# Exploring a minibinder's interface with a DNA packaging protein

The target is a DNA packaging protein, or possibly one domain of it. Its binding site is a mostly helical surface that mixes hydrophobic and polar side chains.

Target sequence: MAVSVDDVKKVLYLDGTDDDVLLQAYIDAAEQYVKGAIGDGDAFYVQSNVLPLFDMAVKSLAATYYQYRLSMSDIQTYEIDLTVNSIIGQLRGRYDVWEASQNETTNQPSEPHN

Starting binder, 64 residues long: SYPERMERIFDVHERIMEEYLEAVRKALDDSGGEDEDLIELEKDIEEVLREFFKDRDEFRKQNQ

The binder lays two helices across this site. Each mutant is made from the best design so far and compared with it. All structures and effects come from computation, and none has been measured in an experiment.

## 1. Met17Gln and Glu51Asp

What do Met17Gln and Glu51Asp do to the starting design? They are predicted to be very harmful. Met17, in the first helix, rests against target Met56 and Thr83, while Glu51, in the second, grazes target Ser86. The mutant cannot be placed reliably on the target, so its contacts offer no explanation.

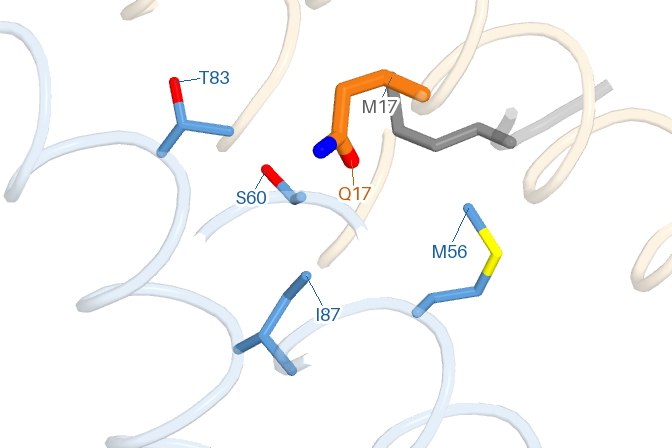
Met17Gln, with the old side chain in gray, the new one in orange, and target Met56, Ser60, Thr83 and Ile87 in blue. Throughout, dashed lines are the polar contacts of just the one model drawn; the text goes by what most predictions agree on, which may be fewer bonds.

## 2. Val12Thr and Tyr20Ala

How does the first helix take Val12Thr and Tyr20Ala? This mutant is expected to be a much weaker binder. Thr12 keeps valine's contacts with target Val11 and Leu12 and adds hydrogen bonds to the Val11 backbone and Gln67. However, Tyr20 spans target Pro52, Asp55, Met56 and Lys59, and alanine reaches only Met56. The binder shifts, plausibly because it has lost the ring's support.

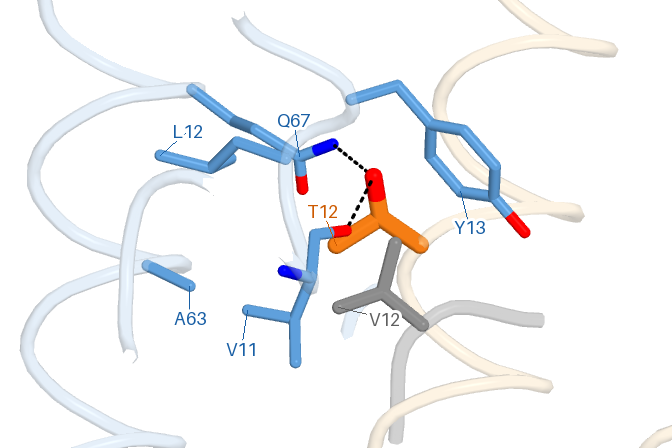
Val12Thr beside target Val11, Leu12 and Gln67.

## 3. Arg5Leu and His13Asn

What follows from Arg5Leu and His13Asn? The pair is predicted to be helpful and is carried forward. Leu5 keeps arginine's packing against target Tyr68 and adds Gln67. His13 hydrogen-bonds to the target's Thr64, Thr83 and Ser60 backbone, whereas the smaller Asn13 bonds to Ser60 and Asp81 and rests on Thr83. Binder Phe52 also settles against target Leu82. Better packing, a better polar fit or both could be responsible.

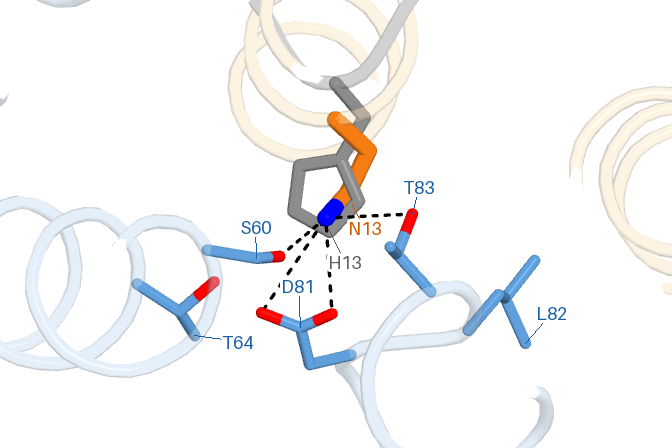
His13Asn among target Ser60, Thr64, Asp81 and Thr83.

## 4. Leu41Tyr and Arg56Glu

How do Leu41Tyr and Arg56Glu fare in the second helix? They are computed to be strongly unfavorable. Tyr41 lies against target Pro52 and Leu53 as leucine does, and binder position 56 only brushes target Leu82 either way. Elsewhere, binder Arg15 loses its hydrogen bond to target Tyr13, and binder Ile45 leaves target Met56. The bulkier tyrosine may disturb how the helices sit.

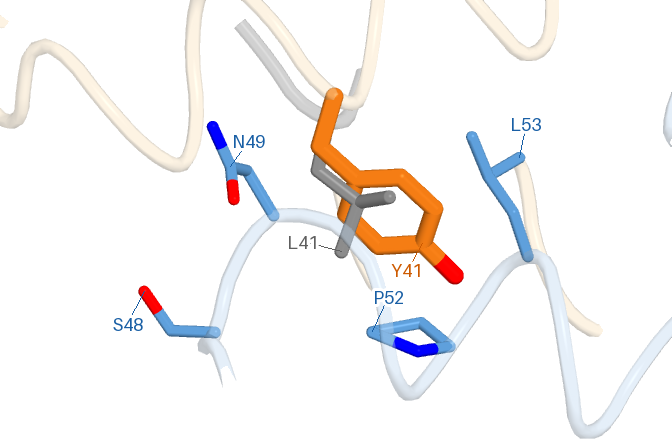
Leu41Tyr next to target Asn49, Pro52 and Leu53.

## 5. Asn13Gln and Tyr20Phe

What about Asn13Gln with Tyr20Phe? Together they are predicted to diminish binding sharply. One lengthens the side chain that bonds to target Ser60 and Asp81, and the other removes a hydroxyl from the ring lying against target Asp55 and Lys59. No trustworthy arrangement of the complex emerges, so the cause remains open, but chemically conservative mutations can evidently be costly.

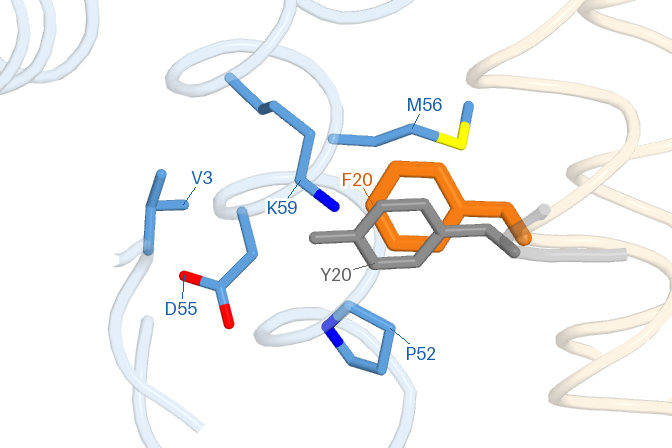
Tyr20Phe, overlaid on the earlier design's pose, near target Pro52, Asp55, Met56 and Lys59.

## 6. Asn13Tyr and Glu51Asp

Where do Asn13Tyr and Glu51Asp lead? The mutant is expected to be a weaker binder. Tyr13 trades hydrogen bonds with target Ser60 and Asp81 for bonds with Thr64 and Thr83, and reaches Val84. Asp51 retains glutamate's bond to target Ser86. Yet binder Asp37 loses its bond to target Ser48, and binder Phe52 leaves target Leu82, suggesting that fitting the ring has a price elsewhere.

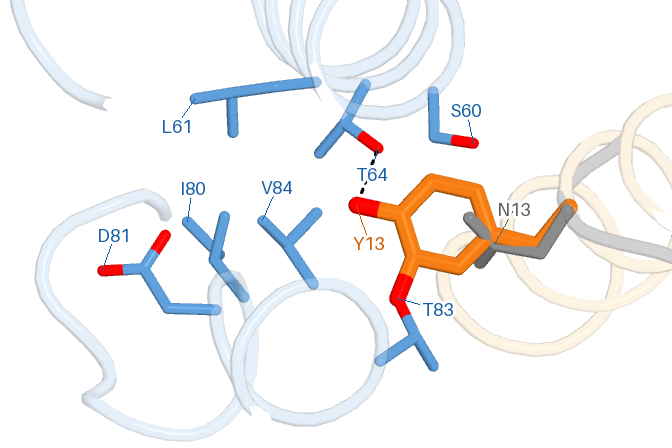
Asn13Tyr with target Ser60, Thr64, Asp81, Thr83 and Val84.

## 7. Arg15Phe and Glu51Tyr

What happens when Arg15Phe and Glu51Tyr replace charges with aromatic rings? The exchange is predicted to be harmful. Arg15 packs against and hydrogen-bonds to target Tyr13, while Phe15 touches target Val11 instead. Tyr51 gives up the bond to target Ser86. A new salt bridge from binder Glu19 to target Lys10 apparently fails to compensate.

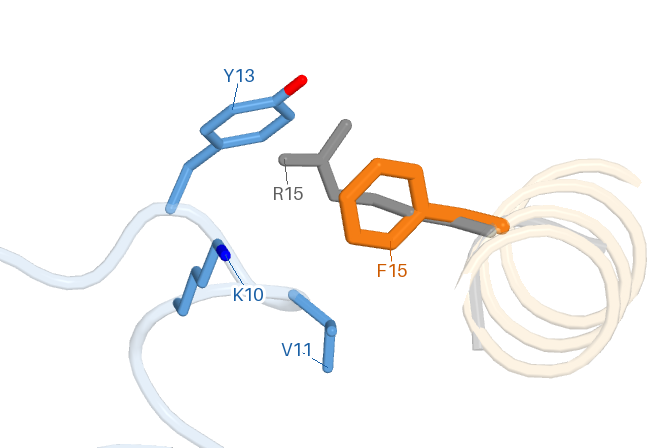
Arg15Phe alongside target Lys10, Val11 and Tyr13.

## 8. Ala27Arg and Asp55Gly

What is the effect of Ala27Arg and Asp55Gly? They are computed to be favorable, and both are kept. Neither side chain at binder position 27 makes lasting contact with the target, and Gly55 loses most of aspartate's packing against target Leu82. The contacts do not explain this gain.

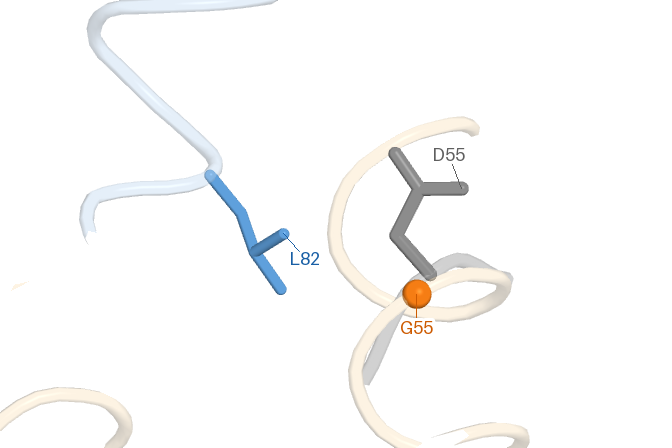
Asp55Gly near target Leu82.

## 9. Glu51Arg and Phe52Val

How do the neighboring mutations Glu51Arg and Phe52Val turn out? They are predicted to diminish binding. Arg51 loses glutamate's hydrogen bond to target Ser86 and only skims the surface. Val52 keeps the contact with target Leu82 and adds Thr83, which binder Met17 stops packing against. The lost bond and the missing ring may each contribute.

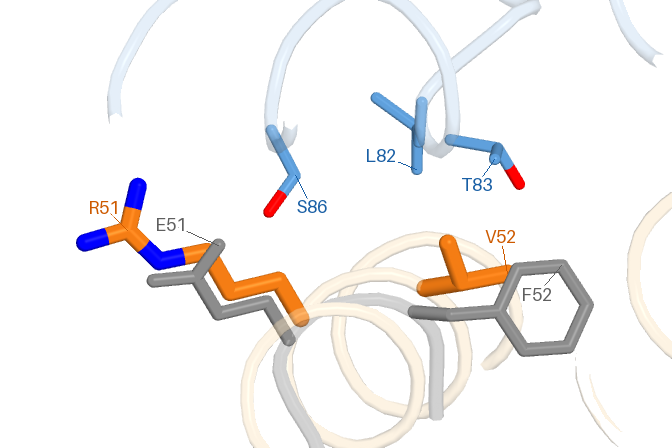
Phe52Val and Glu51Arg facing target Leu82, Thr83 and Ser86.

## 10. Met17Val and Val48Ser

What comes of shrinking two side chains with Met17Val and Val48Ser? The pair is predicted to be harmless, but brings no clear gain and is not kept. Val17 preserves methionine's contacts with target Met56 and Thr83. Ser48 exchanges packing against target Thr83, Ser86 and Ile87 for hydrogen bonds to Ser86 and Gln90, perhaps an even trade on this partly polar surface.

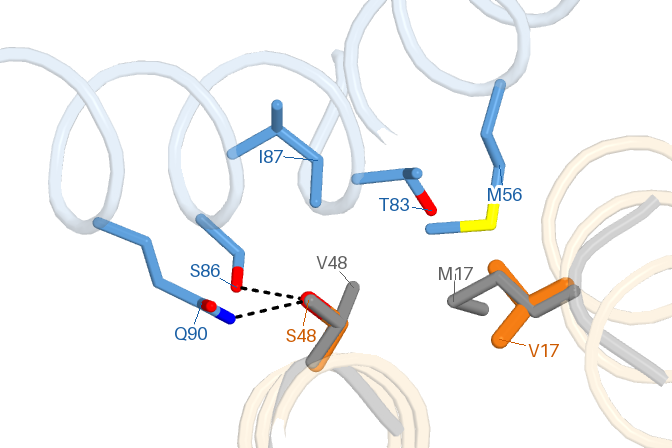
Val48Ser and Met17Val with target Met56, Thr83, Ser86, Ile87 and Gln90.

## 11. Asn13Ile and Glu51Asp

How does the design respond to Asn13Ile and Glu51Asp? The combination is computed to be unfavorable. Ile13 still touches target Thr83, but its hydrocarbon side chain cannot hydrogen-bond to Ser60 or Asp81. Binder Phe10 also loses target Leu82. Since Asp51 keeps the contacts with target Ser86, isoleucine seems the likelier cause, although Glu51Asp has appeared only in losing mutants.

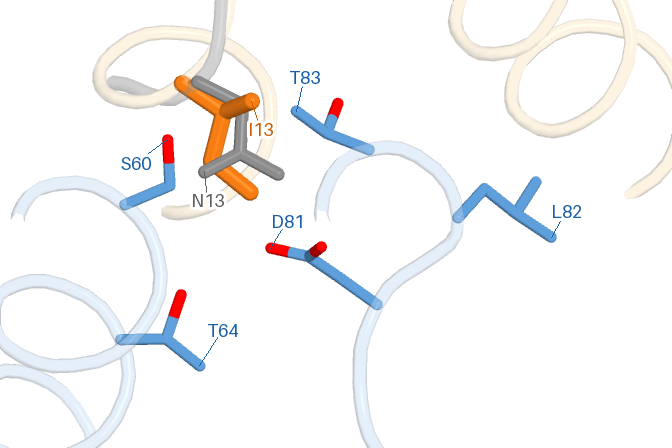
Asn13Ile amid target Ser60, Asp81 and Thr83.

## 12. Asp44Lys and Glu47Tyr

What do Asp44Lys and Glu47Tyr bring? They are predicted to be harmful. Asp44 forms a salt bridge with target Arg94, whereas lysine puts a positive charge beside that arginine, probably causing repulsion. The backbone hydrogen bond to target Gln90 also disappears. Tyr47 packs more closely against Gln90 than glutamate does, but binder Glu51 loses hold of target Ser86.

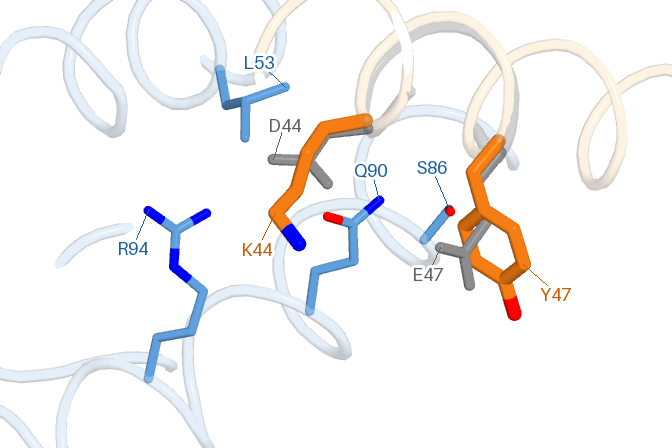
Asp44Lys and Glu47Tyr opposite target Leu53, Ser86, Gln90 and Arg94.

## 13. Met17Leu and Phe52Leu

And if Met17Leu and Phe52Leu put a leucine in each helix? The mutant is expected to bind about equally well and is set aside. Leu17 keeps target Thr83 but loses Met56, while Leu52 covers target Leu82 as phenylalanine does. Binder Asn13 swaps its bond to target Asp81 for one to the Thr83 backbone. Both mutated positions seem to accept another hydrophobic shape.

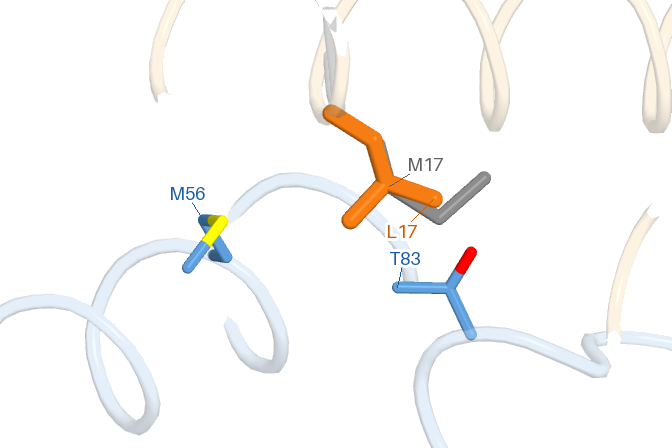
Met17Leu beside target Met56 and Thr83.

## 14. Ile9His and Glu47Met

Which way do Ile9His and Glu47Met move the design? They are predicted to diminish binding. Ile9 lies against target Thr64 and Gln67. Histidine leaves Gln67, touches target Tyr68 and Asp81, and hydrogen-bonds to Thr64 and the Ile80 backbone. Met47 gains packing against target Gln90. Meanwhile, binder Leu5, Phe10 and Asn13 lose packing against target Gln67, Leu82 and Thr83, respectively, which may outweigh the additions.

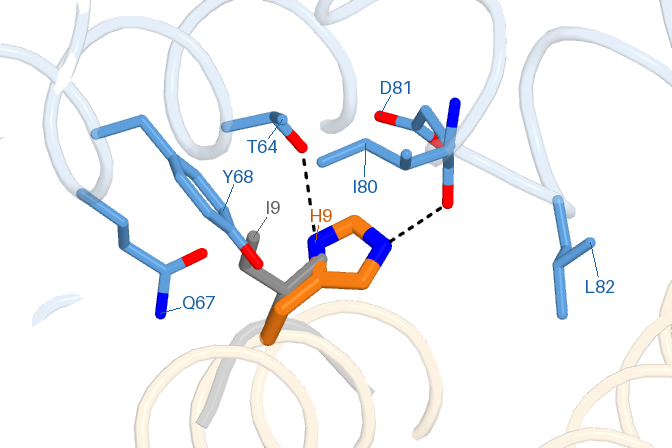
Ile9His among target Thr64, Gln67, Tyr68, Ile80 and Asp81.

## 15. Asn13His and Val48Thr

What if Asn13His restores the original histidine, accompanied by Val48Thr? The result is computed to be highly unfavorable. His13 recovers its bonds to the target's Thr64, Thr83 and Ser60 backbone but lacks asparagine's bond to Asp81. Thr48 keeps target Thr83 and Ile87, trades Ser86 for Met56, and bonds to Gln90. These contacts do not account for so large a loss.

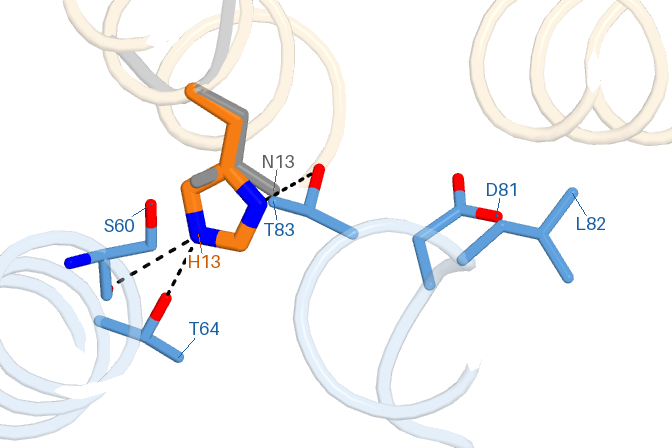
Asn13His near target Ser60, Thr64, Asp81 and Thr83.

## 16. Met17Gln and Asp44Ser

How does Met17Gln fare when paired with Asp44Ser? This pair is predicted to boost binding and is kept. Gln17 maintains packing against target Met56 and turns the Thr83 contact into a hydrogen bond. Ser44 stays against target Leu53 and replaces the salt bridge with hydrogen bonds to Gln90 and Arg94. Neutral polar groups may suit both spots, though neither mutation can be credited alone. Met17Gln also appears in the first mutant, so its partner or background seems to matter.

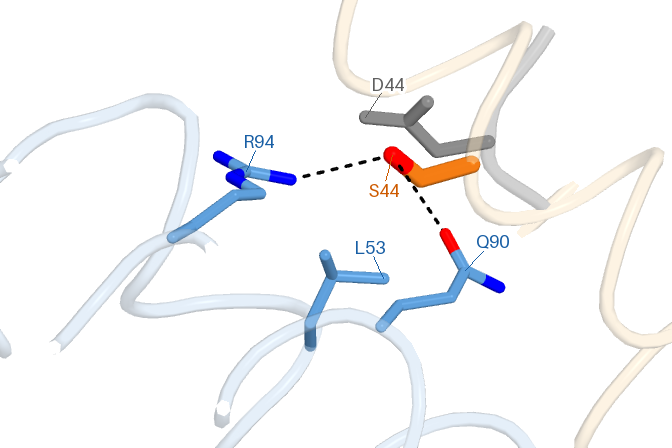
Asp44Ser with target Leu53, Gln90 and Arg94.

## The resulting design

Mutant 16 is the best overall: SYPELMERIFDVNERIQEEYLEAVRKRLDDSGGEDEDLIELEKSIEEVLREFFKGRDEFRKQNQ

It carries Arg5Leu, His13Asn, Met17Gln, Ala27Arg, Asp44Ser and Asp55Gly. Its interface is modelled with confidence, and it is expected to be a much stronger binder than the starting design.

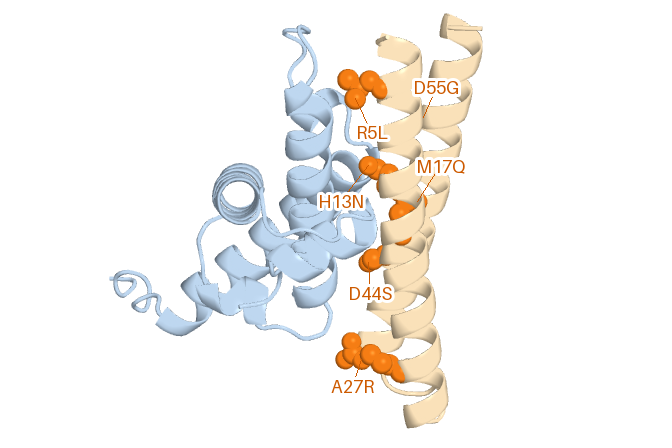
The final complex, with the target in pale blue, the binder in pale orange and the mutated side chains as orange spheres.

## What this target wants from a binder

Because the mutations come in pairs, single-position preferences are inferences. In the first helix, the predictions favor hydrophobic Leu5 and Ile9 around target Gln67, a compact polar Asn13 by target Ser60 and Thr83, Arg15 against target Tyr13, and Tyr20 across target Pro52, Asp55, Met56 and Lys59. Binder position 17 accepts several hydrophobic side chains, or glutamine in the final setting.

In the second helix, they favor Leu41 on target Pro52 and Leu53, a small hydrogen-bonding residue at 44 facing target Gln90 and Arg94, valine or serine at 48, Glu51 at target Ser86, and phenylalanine or leucine at 52 over target Leu82.

They argue against larger or nonpolar residues at binder position 13, replacing Tyr20 or Glu51, aromatic rings at 15 or 41, and a positive charge beside target Arg94.